The starting design was a 92-residue helical minibinder, set against a DUF2283 domain-containing protein.

Target: MADPKDMKSRHLEAEGEMNYDFVNDILFFKIKDREYDFSIEFQNMVIDIDEEKFIVGIQIFDASKFLRMSKVNLREIPNWRFNAKLENNTIEIRLDYQLKIRNMIFEKNPIIIQENKSESLRPQVVQTI

Starting design: RRRRLLELLRALEPDGRDERLYFASRQMRVLLRSREEGTLSEEMVRFIVKTLISYIKRMTGEARRAYYEVLADYVREQRPDFLAELEAVMRQ

Backbone model:
Amino acid sequence: MADPKDMKSRHLEAEGEMNYDFVNDILFFKIKDREYDFSIEFQNMVIDIDEEKFIVGIQIFDASKFLRMSKVNLREIPNWRFNAKLENNTIEIRLDYQLKIRNMIFEKNPIIIQENKSESLRPQVVQTI
Amino acid sequence: RRRRLLELLRALEPDGRDERLYFASRQMRVLLRSREEGTLSEEMVRFIVKTLISYIKRMTGEARRAYYEVLADYVREQRPDFLAELEAVMRQ
């Protein structure tokens, strides 16, 4: 049996997709070409898990309120990056995006942290390219 | 018809007792609206349909039947490739 230190984080780097539903104010992130298995729900969010037990998506309900952004601005952001990490029994999801306001660019990196209560999930890092 | 299906979902909307109905109702509305607007990619549609099937598996009684009927109506018209999977849920 390997030393516990040798239990390294699993890695997935893949193309992702974002969709913001303006009418319903829901932000969807998902990793492409993964087979959905189940979801973890908390607060106003849903985290999605694939059949290989990677974190492959998140839905943020009432996204404009949660992210403190207007719905119009959410619809105008062309690119979002999704990063998920499970370490120390904690799920951390970071969304990276840029807002352009009057020739100034602002980097935004909201972080969502949730205790992992699923026994099927292992340490991992998931990143969009 | 879309309006009738949306009225059915509204009648079943959660009053704060079942968070699964909250998430399912909201995602169902996104899916049904995409029929009219064509704003979702095929990958995103597949994803939402799969999550809704997962929610329906965890529902019981009147809610399960109502959500099944609404999703089945969509699937028959737009994504018949999911019909077998969806019908299997109700046999359980």

The binder laid its second and third helices across the target's strands and neighbouring loops. From helix 2, Phe23, Arg26 and Gln27 gathered around target Phe61. From helix 3, Met44 and Ile48 covered target Phe28, while Phe47, Lys50, Thr51 and Ser54 lined target Tyr36. Salt bridges joined binder Arg26, Glu43, Arg46 and Arg58 to target Asp62, Lys30, Glu35 and Glu41, respectively. All the structures here are computer models, and every effect on binding is a prediction drawn from them, not a measurement.

## Mutant 1

Together, F23W, R26M and S54N were predicted to impair binding severely. Binder Phe23 had nestled among target Glu41, Asn44, Met45, Val46 and Phe61, with Arg26 paired to target Asp62 and Ser54 against target Tyr36. The mutant could not be placed reliably. Crowding by tryptophan or loss of the salt bridge might be responsible, but the edits cannot be separated.

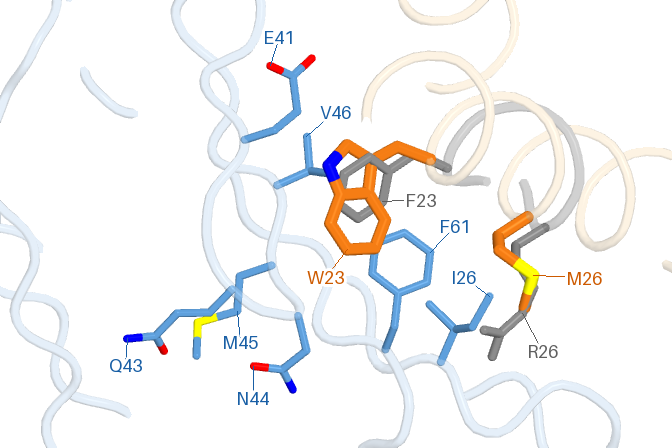
F23W and R26M near target Glu41, Val46 and Phe61, with old side chains gray, new ones orange and target residues blue. In every panel, a dashed line is a polar contact in that particular model; the discussion ignores those that don't recur across predictions.

## Mutant 2

F23L alone came out far behind the starting design in the prediction, with no dependable binding mode. Leucine is hydrophobic too, but lacks the broad ring that had reached from target Glu41 to Phe61. That ring probably helped seat helix 2.

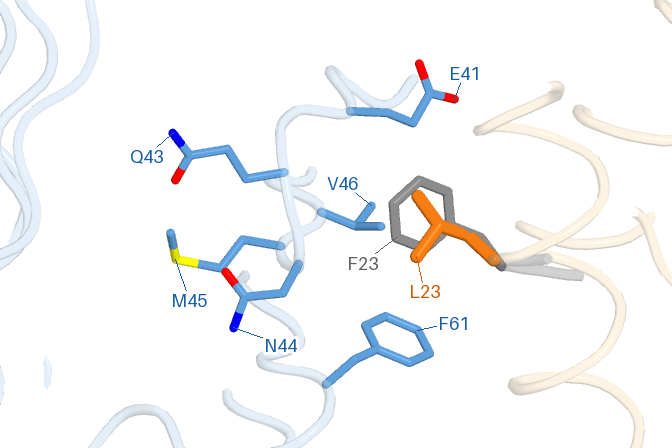
F23L beside target Glu41, Met45, Val46 and Phe61.

## Mutant 3

R29L was predicted to improve binding and became the working design. Both arginine and leucine only grazed target Asn24, and binder Tyr22 lost its hydrogen bond to target Asp62, so the contacts do not explain the gain. Removing a charge from an arginine-rich helix may have helped indirectly.

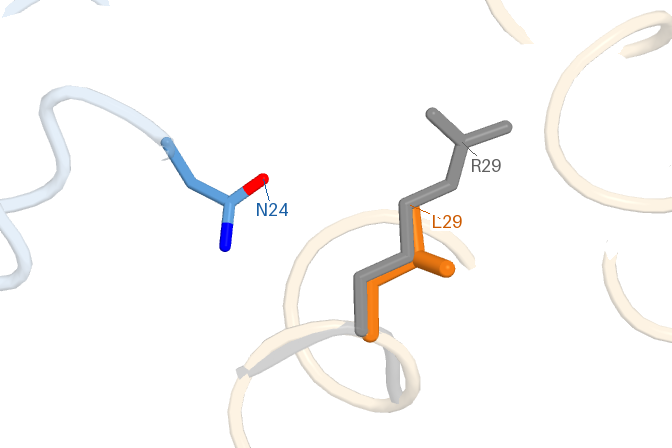
R29L next to target Asn24.

## Mutant 4

With Q27M, V30I and E43F, the modelled interface deteriorated sharply. Binder Gln27 had rested on target Phe28, Gln59 and Phe61, Val30 on target Asp21, Asn24 and Phe28, and Glu43 had paired with target Lys30. No trustworthy pose remained. Larger hydrophobic groups may have fitted these partly polar sites poorly, though no single edit can be blamed.

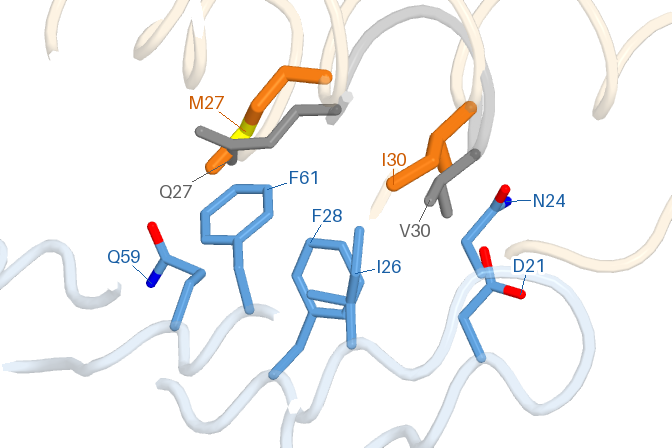
V30I and Q27M among target Asp21, Asn24, Phe28, Gln59 and Phe61.

## Mutant 5

Y55R was predicted to be strongly deleterious. Binder Tyr55 had both leaned on target Glu41 and hydrogen-bonded to it. Arginine might seem a natural partner for glutamate, yet the mutant found no convincing placement, suggesting that the rigid ring and its hydroxyl offered more than a flexible positive charge.

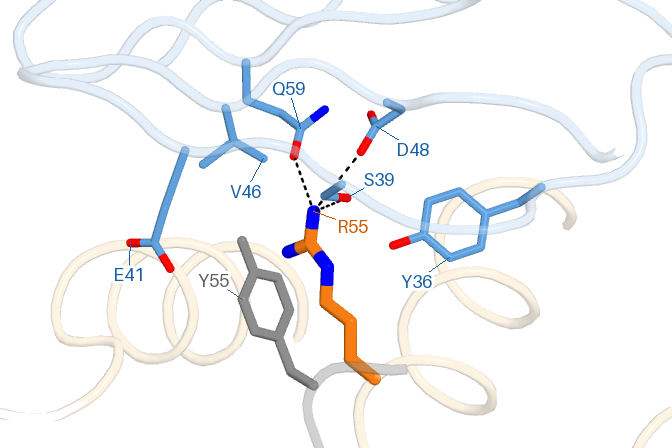
Y55R near target Tyr36, Ser39 and Glu41.

## Mutant 6

T51V came out ahead in the prediction and joined R29L in the working design. Like threonine, valine lay against target Tyr36, but it offers a methyl in place of the hydroxyl, which plausibly suits an aromatic neighbour better. Elsewhere, binder Arg58 gained a hydrogen bond to the backbone of target Ser39, while Phe47 lost touch with target Gln59.

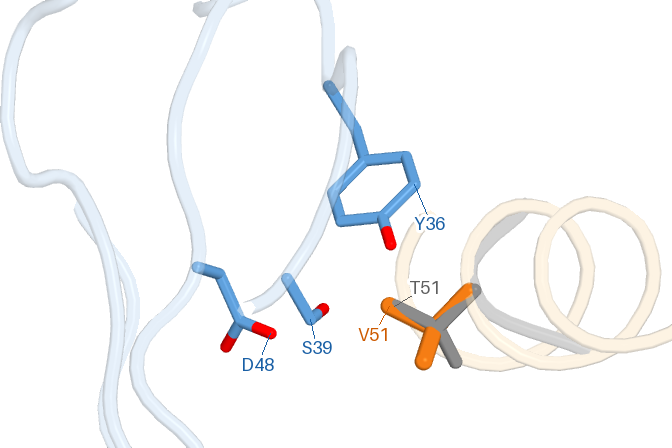
T51V with target Tyr36, Ser39 and Asp48.

## Mutant 7

The combination of I48L, V51T and M59A was predicted to impair binding greatly. The binder shifted: position 48 moved from target Phe28 to Phe61, and the restored threonine left target Tyr36 to brush Asn24 and Ile26. Position 59 made no lasting contact either way. Undoing T51V may have contributed, but threonine had been compatible with the original pose.

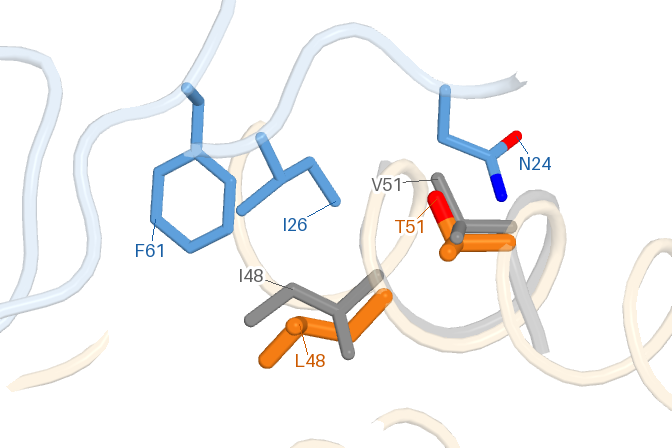
V51T and I48L near target Asn24, Ile26 and Phe61, with the old binder superimposed on the new pose.

## Mutant 8

V45I was predicted to be neutral and was not kept. Although it sits in helix 3, neither side chain engaged the target consistently, so the extra carbon apparently had little to add.

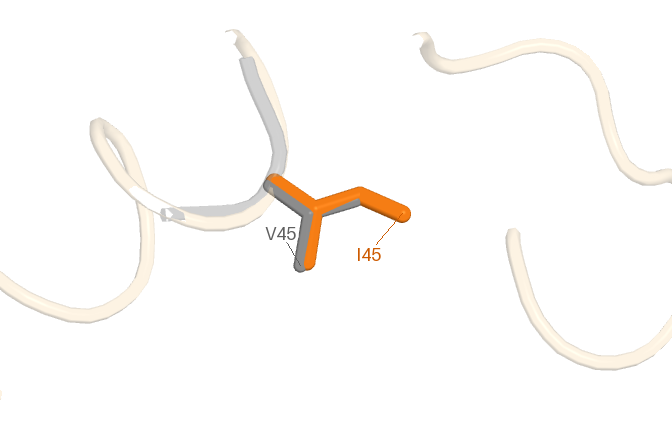
V45I, with no target residue close enough to draw.

## Mutant 9

The modelled interface deteriorated with Q27T. Glutamine had stretched across target Phe28, Gln59 and Phe61, whereas the shorter threonine scarcely reached the two rings, so length seems to matter here. Binder Arg26 and Ser54 picked up contacts with target Ile26 and Tyr36, but hydrogen bonds from binder Tyr55 to target Glu41 and from Arg58 to the target's Ser39 backbone disappeared.

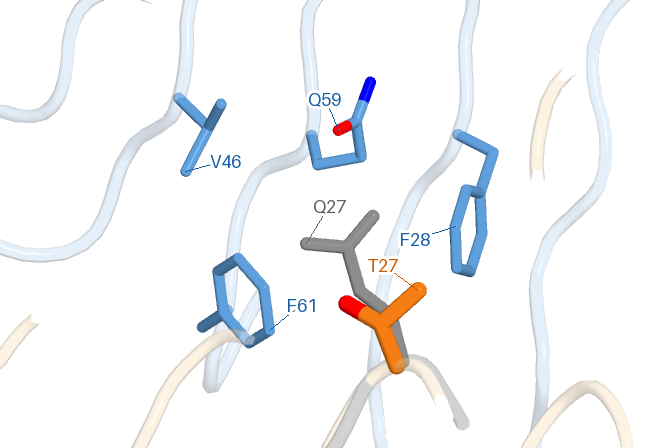
Q27T facing target Phe28, Gln59 and Phe61.

## Mutant 10

E43Q left predicted binding essentially unchanged and was set aside. Binder Glu43 had formed a salt bridge with target Lys30, but sat close to the like charges of target Glu17 and Asp33. Glutamine hydrogen-bonded to Lys30 and Asp33, so losing attraction and relieving repulsion may have cancelled out. Binder Arg58 also lost its bond to the target's Ser39 backbone.

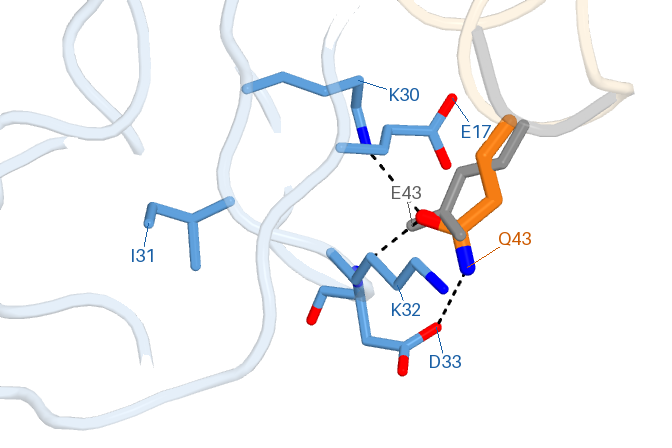
E43Q among target Glu17, Lys30, Lys32 and Asp33.

## Mutant 11

Y55H fell far behind in the prediction. Tyrosine had covered target Ser39 and Glu41 and hydrogen-bonded to the latter; histidine hardly reached Glu41. Binder Gln27 also slipped off target Gln59, and Arg58 let go of the target's Ser39 backbone. Taken with Y55R, this suggests that the site needs tyrosine's particular shape and reach.

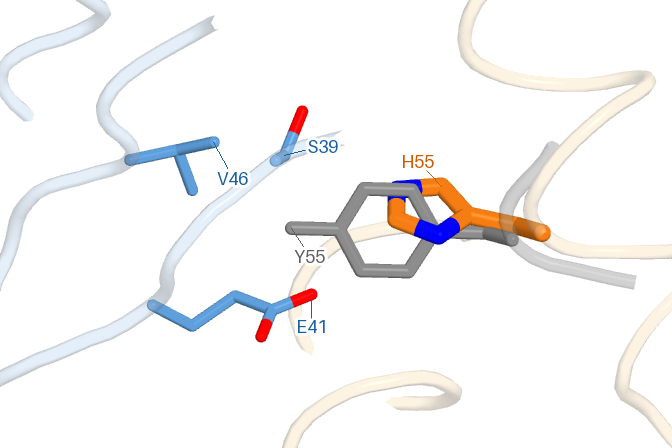
Y55H beside target Ser39, Glu41 and Val46.

## Mutant 12

E43L came out about level in the prediction and was not adopted. Leucine gave up glutamate's contacts with target Lys30, Lys32 and Asp33 and found no stable replacement. The binder also took a different pose, so this is weak evidence that leucine suits the original site.

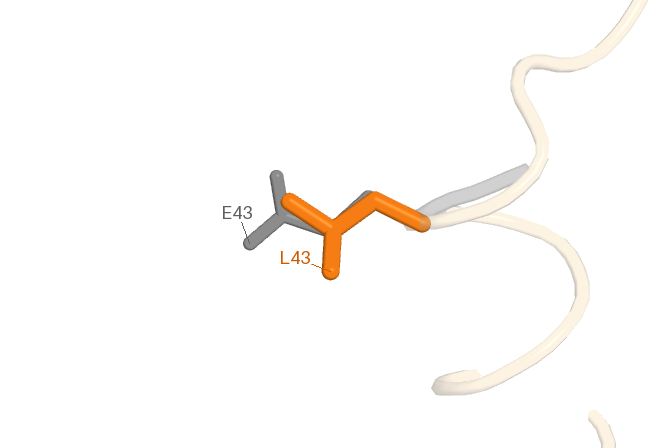
E43L, with the old binder overlaid on the new pose and no target residue near enough to show.

## Mutant 13

R26N, M44Y and S54F together were predicted to be highly deleterious. Asparagine lost Arg26's hold on target Asn24, Phe61 and Asp62. Tyrosine kept Met44's contacts with target Glu17, Phe28 and Lys30 but not Met18, and phenylalanine at 54 met target Ser39 instead of Tyr36. Binder Gln27, Val30 and Glu43 lost packing too. The new rings may have wedged the surfaces apart, though no edit was isolated.

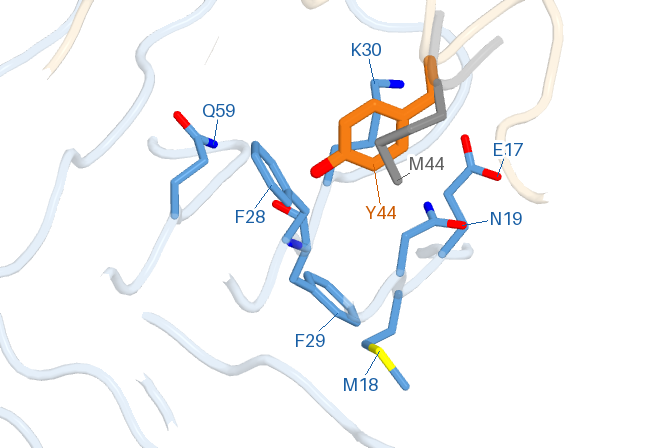
M44Y against target Glu17, Met18, Phe28 and Lys30.

## Mutant 14

With R33T, R35A and F47H, the modelled interface improved, and all three entered the working design. Histidine retained Phe47's packing on target Lys30, Tyr36 and Asp48, reached Phe28, and hydrogen-bonded to Asp48, which phenylalanine's ring cannot do. That is an attractive explanation, but the other edits may share the credit, even though Thr33 lost arginine's contact with target Val23 and position 35 stayed clear of the target.

Helix 2 also rearranged its contacts. Binder Arg20, Ala24 and Met28 met target Phe42, Phe61 and Gln59, respectively, while binder Arg26 released target Asn24, Phe61 and Asp62.

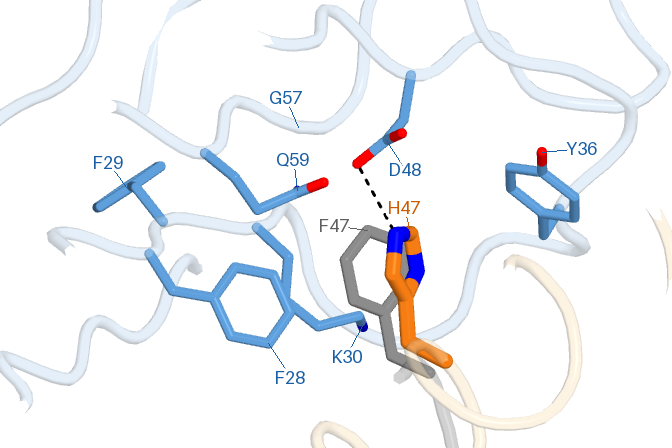
F47H surrounded by target Phe28, Lys30, Tyr36 and Asp48.

## Mutant 15

R20I, T39R and L40K were jointly predicted to impair binding substantially. Binder Arg20 had lain on target Glu41 and Phe42, while the loop residues Thr39 and Leu40 held target Asn19 by a backbone hydrogen bond and packing. In the altered pose, Ile20 met Asn19 instead, and the new positive side chains only skimmed target Glu41. Disturbing both sites at once may have dislodged the binder.

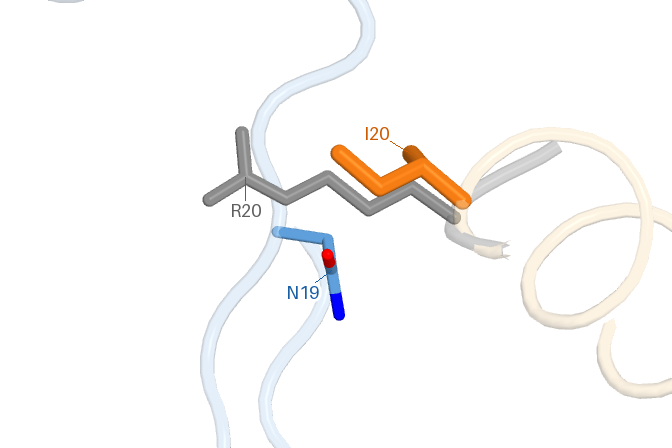
R20I near target Asn19, with the old binder laid over the new pose.

## Mutant 16

F23L, I48L and V51I came out behind in the prediction. Leu48 and Ile51 still touched target Phe28 and Tyr36, and Leu23 reached target Glu41 and Val46 as well as Phe61. Helix 2 drifted toward its earlier arrangement: binder Arg26 regained its partners, while Arg20, Ala24 and Met28 lost the contacts they had acquired. That exchange may explain the setback, but it cannot be assigned to one edit.

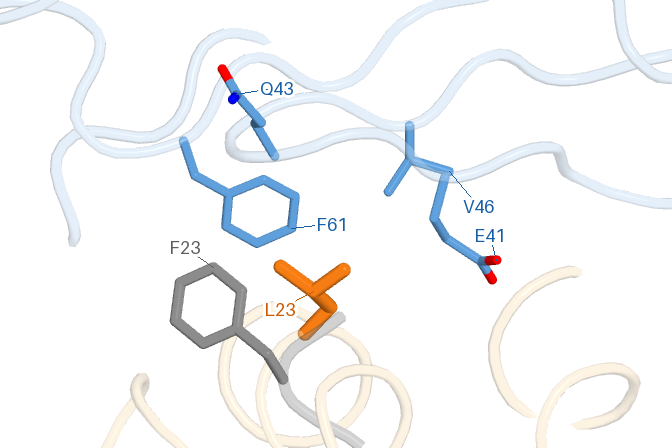
F23L alongside target Glu41, Val46 and Phe61.

## What the target wants

Mutant 14 was the best design, carrying R29L, R33T, R35A, F47H and T51V. It came out far ahead of the start in the prediction, with a confidently modelled interface.

Final design: RRRRLLELLRALEPDGRDERLYFASRQMLVLLTSAEEGTLSEEMVRHIVKVLISYIKRMTGEARRAYYEVLADYVREQRPDFLAELEAVMRQ

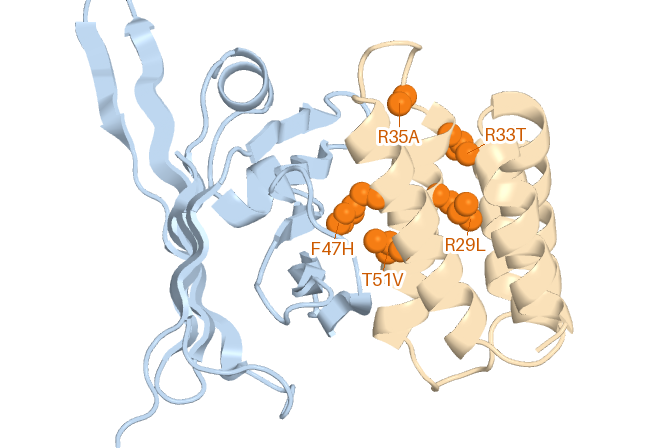
The final complex, with the target pale blue, the binder pale orange and side chains differing from the start as orange spheres.

The predictions favor close packing over the target's exposed aromatic rings. Binder Phe23, Ala24, Gln27 and Met28 covered target Phe61; Leu31, Met44 and Ile48 covered target Phe28; and Val51 sat on target Tyr36. The preferred side chains were phenylalanine at 23, one with glutamine's reach at 27, and a small nonpolar one at 51.

Around this core, the models favor well-placed polar partners: binder Tyr55 and Arg58 for target Glu41 and, less certainly, His47 for target Asp48. Binder Glu43 could lose its charge at little predicted cost, and position 45 tolerated a slightly larger residue. The predictions argue against replacing Tyr55 with arginine or histidine, shrinking Phe23 or Gln27, and enlarging several interface side chains at once.